# Redesigning an antibody Fv against a Eubacteriales PH domain-containing protein

The target is a PH domain-containing protein from Eubacteriales: MGAQYVKEFNADLGELSLLAGGKHWKRFHASKIIKFQRTTGIKKILFFSKPVERIEVHVQGEDAPYIIEKGIIKDDFQWIVDVLKRFAEKNKVPFNE

The starting Fv, numbered sequentially along each chain: VH: QVQLVQSGAEVKKPGSSVKVSCKASGGTISNYAISWVRQAPGQGLEWMGWIIPDFDATNYAQKFQGRVIITADESSNTAYMELNSLKSEDTAVYYCAKYPDYDYGDSGGYSYAAFDIWGQGTMVTVSS VL: DIVLTQTPLSLPVSLGDQASISCRSSQSLDEFVIEIELHWYLQKPGQSPKLLIYKASNRASGVPDRFSGSGSGTDFTLKISRVEAEDLGVYFCSQADYLFQFTFGAGTKLELK

Modelled complex:
């Protein structure tokens, strides 16, 4: 399965909910989250390219991470980073930058 | 897994227009280049144009320039192809197709321009 | 415009035969570009086309190794080492130029004798 892109998320105490693939909310207890990985890189489609920022959500039992990408998800990206860092800290989930 | 699901078959009169939809599921249309390709009965494949929604870019085959409009609606995860001033020779199956996702990275790796996922096709029949 | 000429247009075979399909372009596809954008598709009866080979010689995911592609410049070949019933259908080559304008060959129908 390819990576799923997140449209909306909700981070509550101990539970992360993701709306990915445009269809279904999925709920993950924090213990199922391996890590959050923030990355910056180049998004390239044909001869077009631009820099993009992402947070990958790696989940136990899934080969591909969920992708929170600046510009795909509607919320302000720095706000998302801050929310997920707080969630990660409270639940002892690694947040790598 | 990504699927492209197209709108149903249409019967049109000459001089009218048709708008075919292509909804992505299991993926996000903003990450794709989406082409439209048609196939007249018993004939080969003919490229019409592409759209890259995330870059607000379109490109059309010269033959269709001025008659085809390709758009996308990111909120509905759907691409559209509108063909105007229909003629009987526009009778064909119309396919949408996407290029491979090229995951972003630290290398400006070159994406290749092949159609790895195709919609099921939409038959458009133009007859009086 | 780049024209792709496929030969033969019809290729009758028996199951187990080796098959070879040619795609010739009106202009070199690798003289002035970094990457060859020559691709092969199979369209089985009643189905959408499916990508087989990209960039002349790379098999797409899930494509059996009995399919191989080769060629450079203006001459490209798709080979099937042992034809199976599921391989029957129409094979198309395609190309993209440096502006990502696309053309297709007319197709080669692989069919039973």
């Amino acid at each position: 399965m390819g990576a799923q892109y997140v449209k909306e998320f909700n981070a509550d105490l101990g539970e992360l909910s993701l709306l990915a693939g445009g269809k279904h909310w999925k709920r993950f207890h924090a213990s199922k989250i391996i890590k959050f990985q923030r990355t910056t890189g180049i998004k390239k489609i044909l001869f077009f390219s631009k820099p993009v920022e992402r947070i990958e959500v790696h989940v136990q039992g899934e080969d591909a991470p969920y992708i929170i990408e600046k510009g795909i998800i509607k919320d302000d990206f720095q706000w998302i980073v801050d929310v997920l860092k707080r969630f990660a800290e409270k639940n002892k989930v690694p947040f790598n930058e | 897994q990504v699927q492209l699901v197209q709108s149903g078959a249409e019967v049109k009169k000459p001089g009218s227009s048709v708008k075919v939809s292509c909804k992505a599921s299991g993926g996000t249309i903003s990450n794709y280049a989406i082409s439209w390709v048609r196939q007249a009965p018993g004939q080969g494949l003919e490229w019409m144009g592409w759209i890259i929604p995330d870059f607000d870019a379109t490109n059309y085959a010269q033959k269709f320039q001025g008659r085809v409009i390709i758009t996308a609606d990111e909120s509905s995860n759907t691409a559209y192809m509108e063909l105007n001033s229909l003629k009987s020779e526009d009778t064909a199956v119309y396919y949408c197709a996407k290029y491979p996702d090229y995951d972003y990275g630290d290398s400006g790796g070159y994406s290749y321009a092949a159609f790895d996922i195709w919609g099921q096709g939409t038959m458009v029949t133009v007859s009086s | 415009d780049i024209v792709l000429t496929q030969t033969p247009l019809s290729l009758p075979v028996s199951l187990g035969d080796q098959a070879s399909i040619s795609c010739r372009s009106s202009q070199s596809l690798d003289e002035f570009v970094i990457e060859i954008e020559l691709h092969w598709y199979l369209q089985k009866p009643g189905q959408s086309p499916k990508l087989l080979i990209y960039k002349a010689s790379n098999r797409a995911s899930g494509v059996p190794d009995r399919f191989s592609g080769s060629g450079s410049g203006t001459d490209f070949t798709l080979k099937i080492s042992r034809v199976e019933a599921e391989d029957l259908g129409v094979y198309f080559c395609s190309q993209a130029d440096y502006l990502f304008q696309f053309t297709f060959g007319a197709g080669t129908k692989l069919e039973l004798k």

All structures here are computed, and every verdict on binding is a prediction drawn from them rather than a measurement.

## Design 1

VH Ser30→His in CDR-H1, with Tyr104→Trp and Gly105→Glu in CDR-H3, is predicted to leave binding essentially unchanged. Neither the starting Fv nor this variant docks convincingly, so there are no reliable contacts to interpret. The start remains the parent sequence.

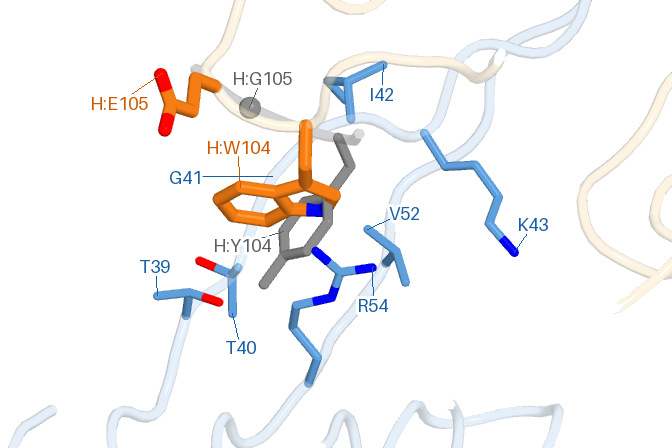
VH Tyr104→Trp and Gly105→Glu near target Thr39 to Lys43, with old side chains gray, new ones orange and target residues blue. These views use one predicted model apiece and draw its polar contacts as dashes; a bond that most other predictions lack is treated as absent in the text.

## Design 2

Combining VH Ser30→His with Ile52→Val in CDR-H2 and Asp103→Thr in CDR-H3 is predicted to improve binding greatly. A defined pose emerges. His30 rests on target Ile72, Val52 meets the hydrophobic target residues Ile45, Leu46 and Phe48, and Thr103 forms a main-chain hydrogen bond with target Lys44, as neighbouring strands do. His30 did not suffice in design 1, so Val52, Thr103 or both probably contribute. This becomes the parent sequence.

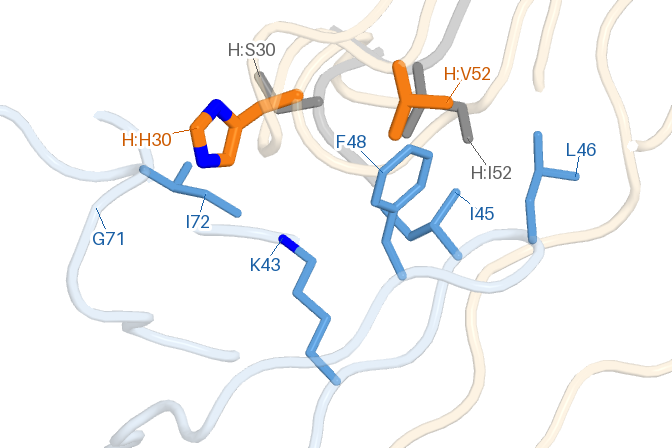
VH Ile52→Val and Ser30→His with target Ile45, Leu46, Phe48 and Ile72.

## Design 3

The CDR-H3 mutations VH Tyr104→Trp and Tyr110→Ser are predicted to make little difference to binding. Tyr104 hydrogen-bonds to target Thr39 and the Gly41 backbone. Tryptophan gives up those bonds but spreads over target Thr40 to Lys43 while still touching Val52 and Arg54, perhaps an even trade. Tyr110 only grazes target Leu46, so serine has little to lose. The parent sequence stays.

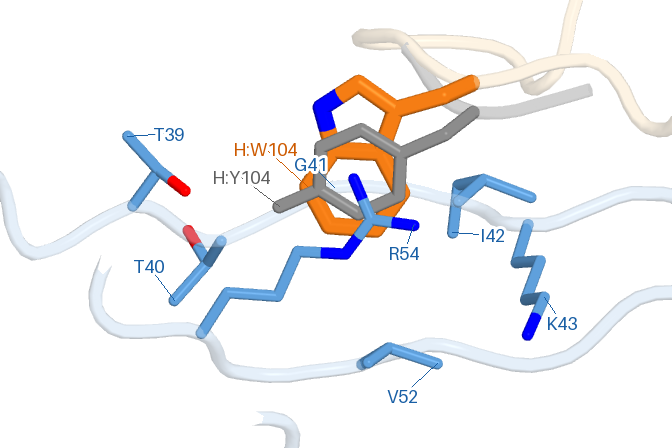
VH Tyr104→Trp beside target Thr39 to Lys43, Val52 and Arg54.

## Design 4

VH Thr28→Lys in CDR-H1, Val52→Tyr and Tyr104→Gln together are predicted to impair binding severely. No credible pose survives. In the parent sequence, Thr28 lies against target Tyr5, VH Val52 against the hydrophobic patch, and Tyr104 over target Gly41. Tyrosine may be too large at 52, and glutamine lacks a ring to cover the strand, but these effects cannot be separated.

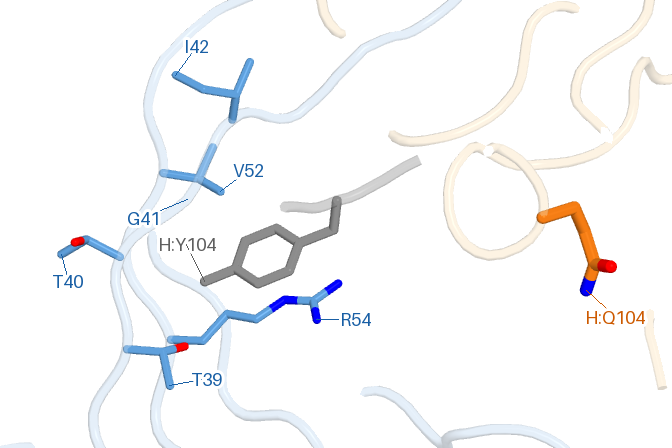
VH Tyr104→Gln, overlaid on the parent pose, near target Gly41, Val52 and Arg54.

## Design 5

VH Asn31→Asp in CDR-H1, together with Tyr104→Trp and Tyr110→Ser, is predicted to improve binding. Asn31 hydrogen-bonds to target Lys43. Aspartate turns that into a salt bridge and also packs against and hydrogen-bonds to target Tyr5. Trp104 again trades hydrogen bonds for packing, and Ser110 makes no lasting contact.

Only Asp31 distinguishes this from design 3, so it earns the credit in this background, plausibly because a carboxylate suits both a lysine and a tyrosine hydroxyl. All three mutations enter the parent sequence.

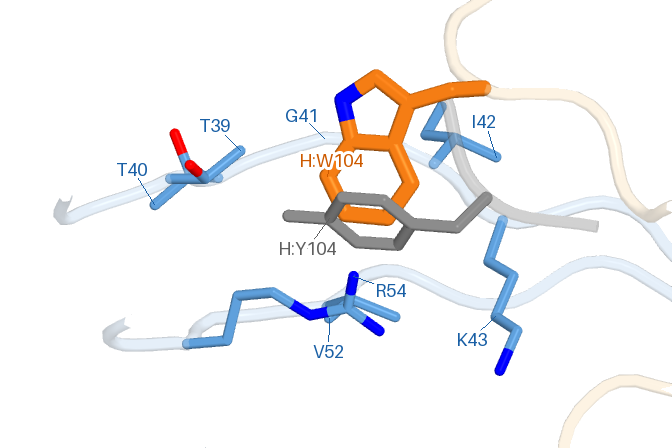
VH Tyr104→Trp against target Thr39, Gly41, Lys43, Val52 and Arg54.

## Design 6

Pairing VH Gly105→Glu with VL Phe100→Gly in CDR-L3 is predicted to improve binding. Glu105 keeps glycine's main-chain hydrogen bond to target Ile42 and adds packing against Ile42 and Lys44, though no salt bridge appears. VL Gly100 nearly lets go of target Phe47, while VH Trp50 in CDR-H2 picks it up. The gain could come from either site, and both mutations join the parent sequence.

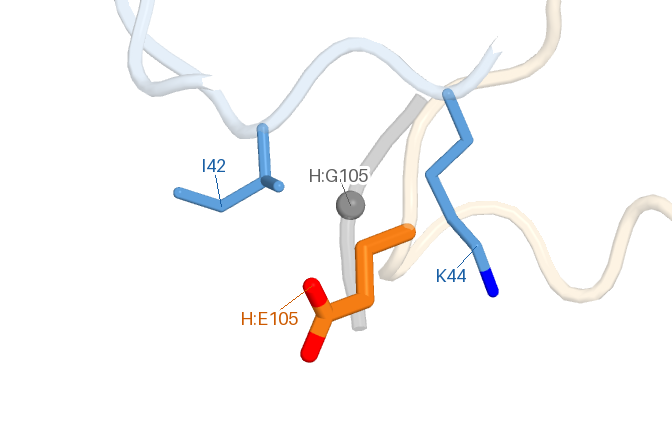
VH Gly105→Glu alongside target Ile42 and Lys44.

## Design 7

VH Tyr32→Phe in CDR-H1, with Tyr112→Gly and Ala113→Tyr in CDR-H3, is predicted to have no appreciable effect on binding. Either ring at 32 merely brushes target Ile45, and position 112 has no persistent contact. Tyr113 keeps alanine's packing on target Phe47 and adds packing and a hydrogen bond to Leu46, at its backbone. VL Phe102 in CDR-L3 loses target Phe47, however, which may cancel the benefit. The parent sequence is retained.

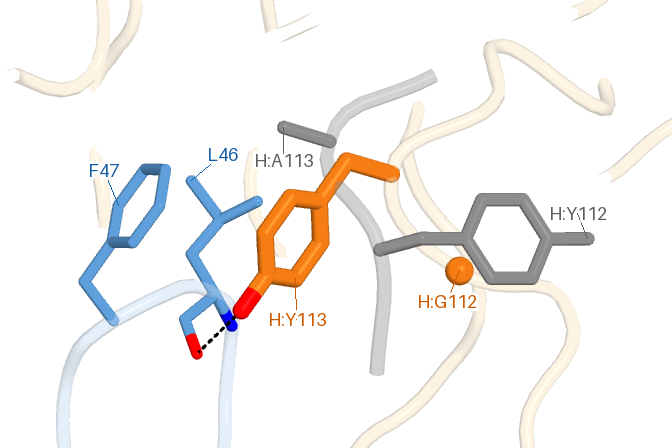
VH Ala113→Tyr and Tyr112→Gly with target Leu46 and Phe47.

## Design 8

With VH His30→Ile, Asp31→Tyr and, in CDR-H3, Tyr99→Val, the design is predicted to impair binding sharply. Ile30 loses histidine's contacts with target Tyr5 and Ile72. Tyr31 takes over that packing but forfeits aspartate's hydrogen bond and salt bridge, while Val99 still reaches target Leu46. VH Glu105 also loses its backbone bond to target Ile42. A new salt bridge from VH framework Glu74 to target Lys7 evidently cannot compensate.

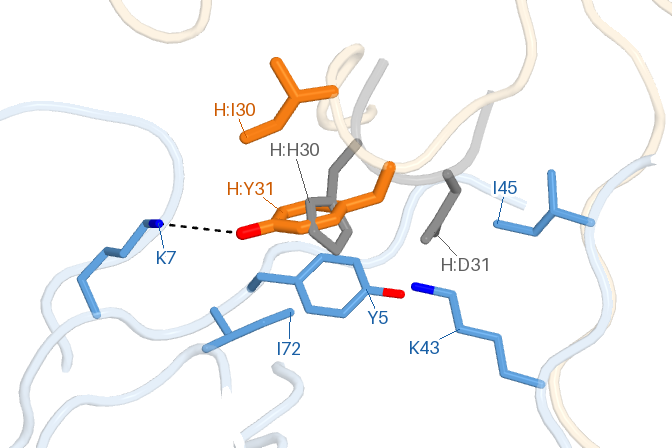
VH Asp31→Tyr and His30→Ile near target Tyr5, Lys43 and Ile72.

## Design 9

Restoring three starting residues, through VH Asp31→Asn, Thr103→Asp and Trp104→Tyr, is predicted to impair binding substantially. Asn31 has only a hydrogen bond to target Lys43, and Asp103 loses the main-chain pairing with Lys44. Threonine favors extended backbones more than aspartate does, which may explain that loss. Tyr104 regains its bond to target Thr39 and was adequate earlier, so positions 31 and 103 are the likelier causes.

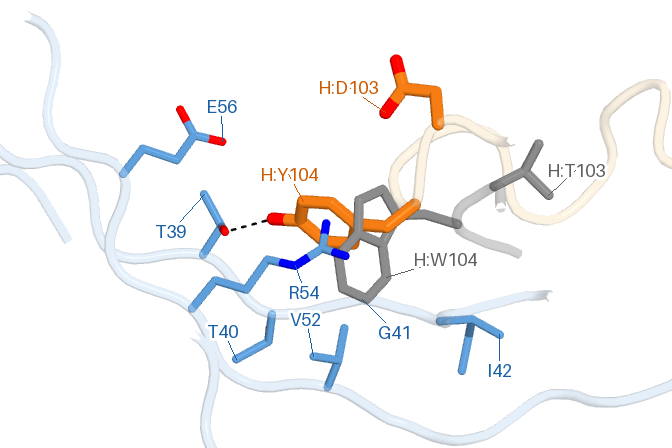
VH Trp104→Tyr and Thr103→Asp near target Thr39, Gly41, Val52 and Arg54, with the parent overlaid on the new pose.

## Design 10

The VH mutations Gly26→Ser in CDR-H1, His30→Leu and Trp104→Ser are predicted to impair binding markedly. The pose shifts, and Ser104 retains none of tryptophan's contacts with the target strands. Leu30 leaves target Tyr5 and Ile72 and just skims Lys43 and Ile45, while VH Asp31 also loses Tyr5. Gly26 had only brushed target Gly2, so removing the rings at 30 and 104 probably matters more.

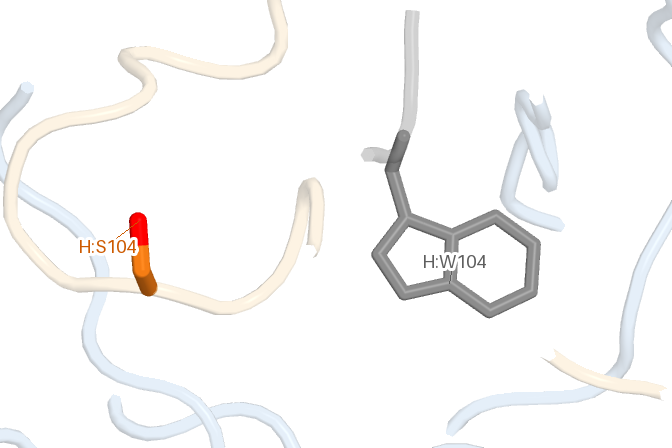
VH Trp104→Ser with the parent overlaid on the new pose and no target residue close enough to draw.

## Design 11

VH Thr28→Ser and Tyr32→Phe, plus VL Gly100→Ser, are predicted to leave binding about where it is. Ser28 still contacts target Tyr5, Phe32 stays marginal at target Ile45, and VL Ser100 packs on target Phe47 as VH Trp50 releases it. VH Asp31 loses its salt bridge, while VH His30 gains hydrogen bonds to target Lys43 and Glu69. That bridge may therefore be dispensable when nearby polar contacts replace it. The parent sequence is unchanged.

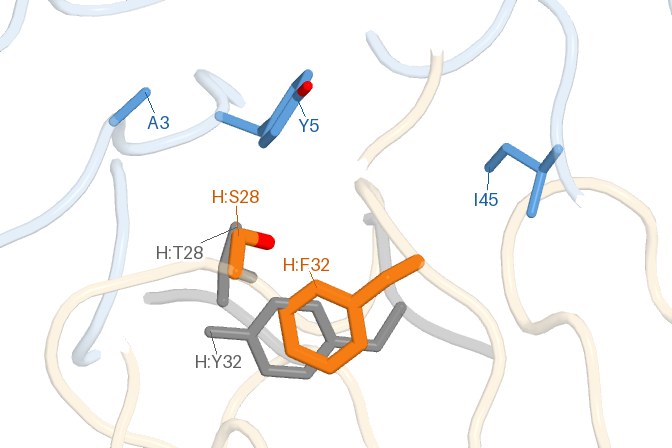
VH Thr28→Ser and Tyr32→Phe with target Ala3, Tyr5 and Ile45.

## Design 12

Introducing VH Asp31→Thr, Tyr32→Met and the CDR-H3 mutation Ser111→Thr is predicted to impair binding considerably. Thr31 packs on target Tyr5 and Ile72 without aspartate's polar bonds, and VH His30 slips off Tyr5. Met32 remains peripheral. Thr111 engages more than serine did, packing on target Lys44 and Ile45 and hydrogen-bonding to the Leu46 backbone. As in designs 8 and 9, the loss of Asp31 is a leading suspect.

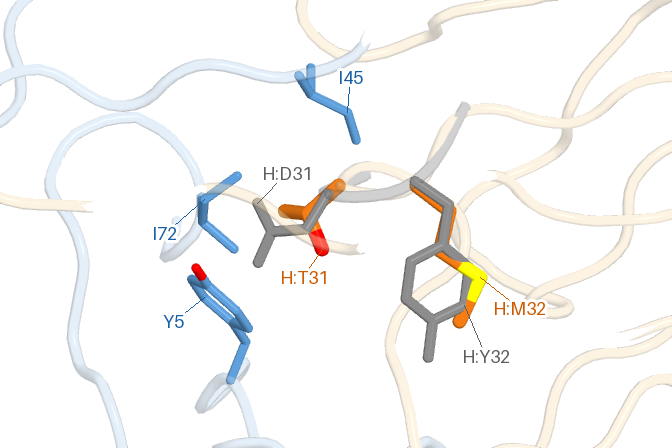
VH Asp31→Thr and Tyr32→Met near target Tyr5, Ile45 and Ile72, with the parent overlaid on the new pose.

## Design 13

VH Val52→Ser and Phe55→Leu in CDR-H2, with Trp104→Glu, are predicted to impair binding drastically. The Fv no longer docks reliably. In the parent sequence, VH Val52 touches target Phe48, and Phe55 spans target Ile45 and Phe48 to Lys50. Both replacements reduce nonpolar surface. Glu104 might seem suited to target Lys43 and Arg54, but it cannot offer tryptophan's broad face, and the individual costs are unresolved.

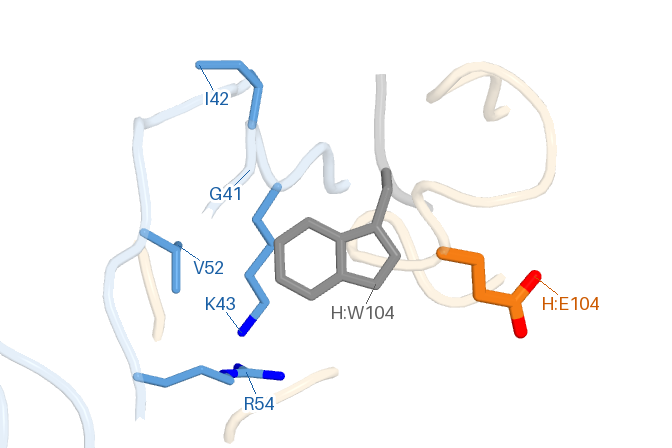
VH Trp104→Glu, overlaid on the parent pose, near target Gly41 to Lys43, Val52 and Arg54.

## Design 14

Three CDR-H3 mutations, VH Tyr99→Leu, Trp104→Asn and Ala113→Gln, are predicted to impair binding heavily. The pose becomes too uncertain to read. Tyr99 and Ala113 had packed on target Leu46 and Phe47, so either change could contribute. Still, every design with a nonaromatic residue at 104 has fared poorly, suggesting that the site over target Gly41 needs a flat ring.

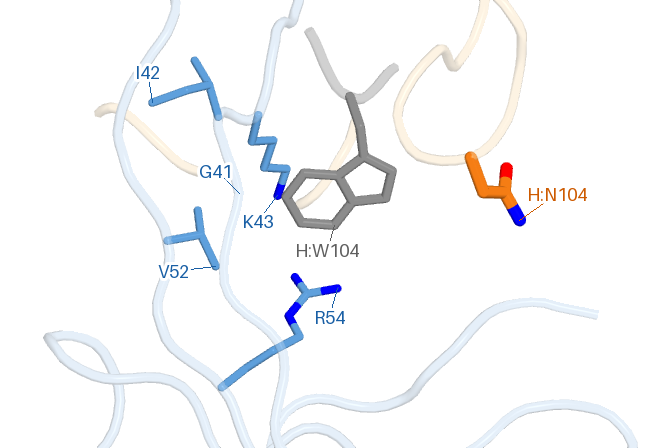
VH Trp104→Asn, overlaid on the parent pose, by target Gly41 to Lys43, Val52 and Arg54.

## Design 15

VH Asp54→Glu in CDR-H2, VH Tyr102→Glu in CDR-H3 and VL Phe102→Trp are together predicted to impair binding strongly. No dependable pose remains. Asp54 had bridged target Lys43 and Lys50 while lying near Glu69, so a longer acid could miss the lysines or increase repulsion. VH Glu102 puts charge where a ring covered target Lys43 and Ile45, and VL Trp102 adds bulk at target Phe47. Any of these could be responsible.

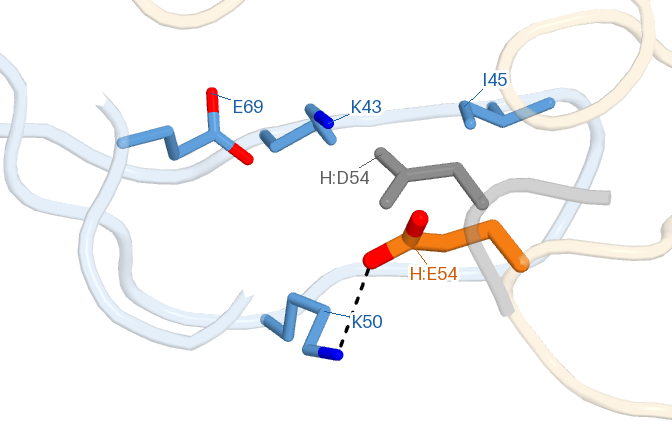
VH Asp54→Glu among target Lys43, Ile45, Lys50 and Glu69.

## Design 16

VH Gly26→Leu, His30→Leu and Thr103→Asp are predicted to impair binding by a wide margin. Leu26 drops the faint contact with target Gly2. Leu30 keeps target Tyr5 and bonds through its backbone to Lys43, but loses Ile72. Asp103 again fails to pair with target Lys44, and the neighbouring VH Tyr102 and Trp104 lose target Ile45 and Ile42 respectively. This fits a role for Thr103 in aligning CDR-H3, although it is never changed alone.

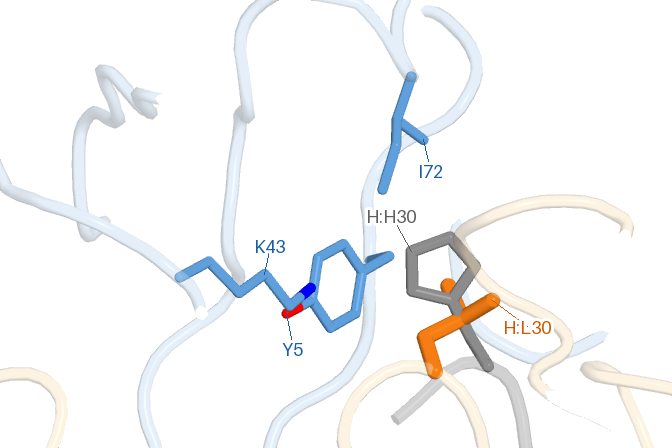
VH His30→Leu with target Tyr5, Lys43 and Ile72.

## Design 17

VH Tyr102→Trp and Ala113→Ser, with VL Gly100→Asn, are predicted to be roughly neutral for binding. VH Trp102 covers target Lys43 and Ile45 as tyrosine does, suggesting that either ring serves. Ser113 keeps alanine's contact with target Phe47, which VL Asn100 now packs against too. A new hydrogen bond from VH Ser111 to the target Leu46 backbone brings no evident gain, and the parent sequence stands.

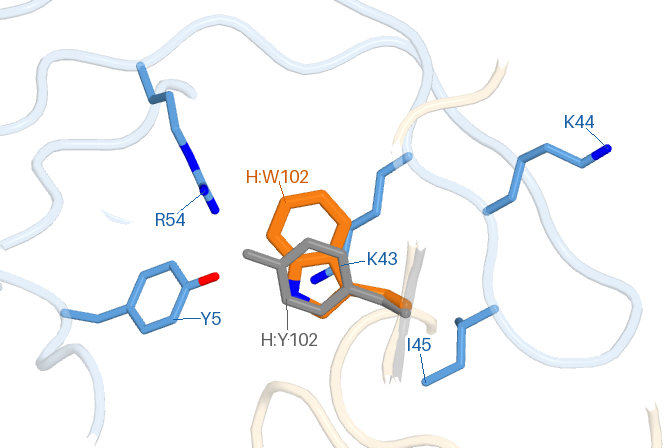
VH Tyr102→Trp near target Lys43, Lys44 and Ile45.

## The resulting Fv

Design 6 is the best overall, carrying VH Ser30→His, Asn31→Asp, Ile52→Val, Asp103→Thr, Tyr104→Trp, Gly105→Glu and Tyr110→Ser, plus VL Phe100→Gly. It is predicted to bind far better than the start, though confidence in its interface is only moderate.

Its sequence is: VH: QVQLVQSGAEVKKPGSSVKVSCKASGGTIHDYAISWVRQAPGQGLEWMGWIVPDFDATNYAQKFQGRVIITADESSNTAYMELNSLKSEDTAVYYCAKYPDYTWEDSGGSSYAAFDIWGQGTMVTVSS VL: DIVLTQTPLSLPVSLGDQASISCRSSQSLDEFVIEIELHWYLQKPGQSPKLLIYKASNRASGVPDRFSGSGSGTDFTLKISRVEAEDLGVYFCSQADYLGQFTFGAGTKLELK

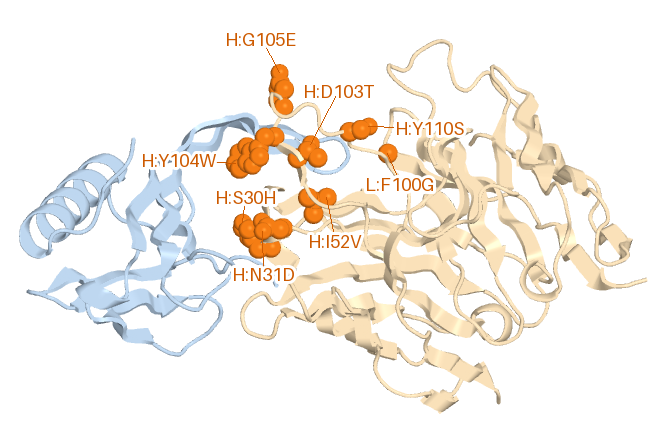
The final complex, with the target pale blue, the Fv pale orange and side chains that differ from the start as orange spheres.

## What this target wants

The predictions favor a CDR-H3 that pairs backbone to backbone with target Ile42 and Lys44, using VH Thr103 and Glu105. Aromatic rings flank Thr103: tyrosine or tryptophan at VH 102 over target Lys43 and Ile45, and at VH 104 over target Gly41, Val52 and Arg54.

Near target Tyr5, Lys43 and Ile72, the models prefer VH His30 and Asp31, with the aspartate the best-isolated gain. VH Asp54 supplies a short acid between target Lys43 and Lys50. The hydrophobic stretch from target Ile45 to Phe48 is covered by VH Ala33, Val52 and Ala57 and the rings of VH Trp50, Phe55, Tyr99 and VL Phe102. VH 110, 112 and 113 and VL 100 appear more permissive.

The predictions argue against nonaromatic residues at VH 104, aspartate at 103, aliphatic residues at 30 and giving up Asp31. Tyrosine or serine at VH 52 and glutamate at VH 54 or 102 also look risky. All these warnings rest on combined mutations, so the recurring patterns deserve the most weight.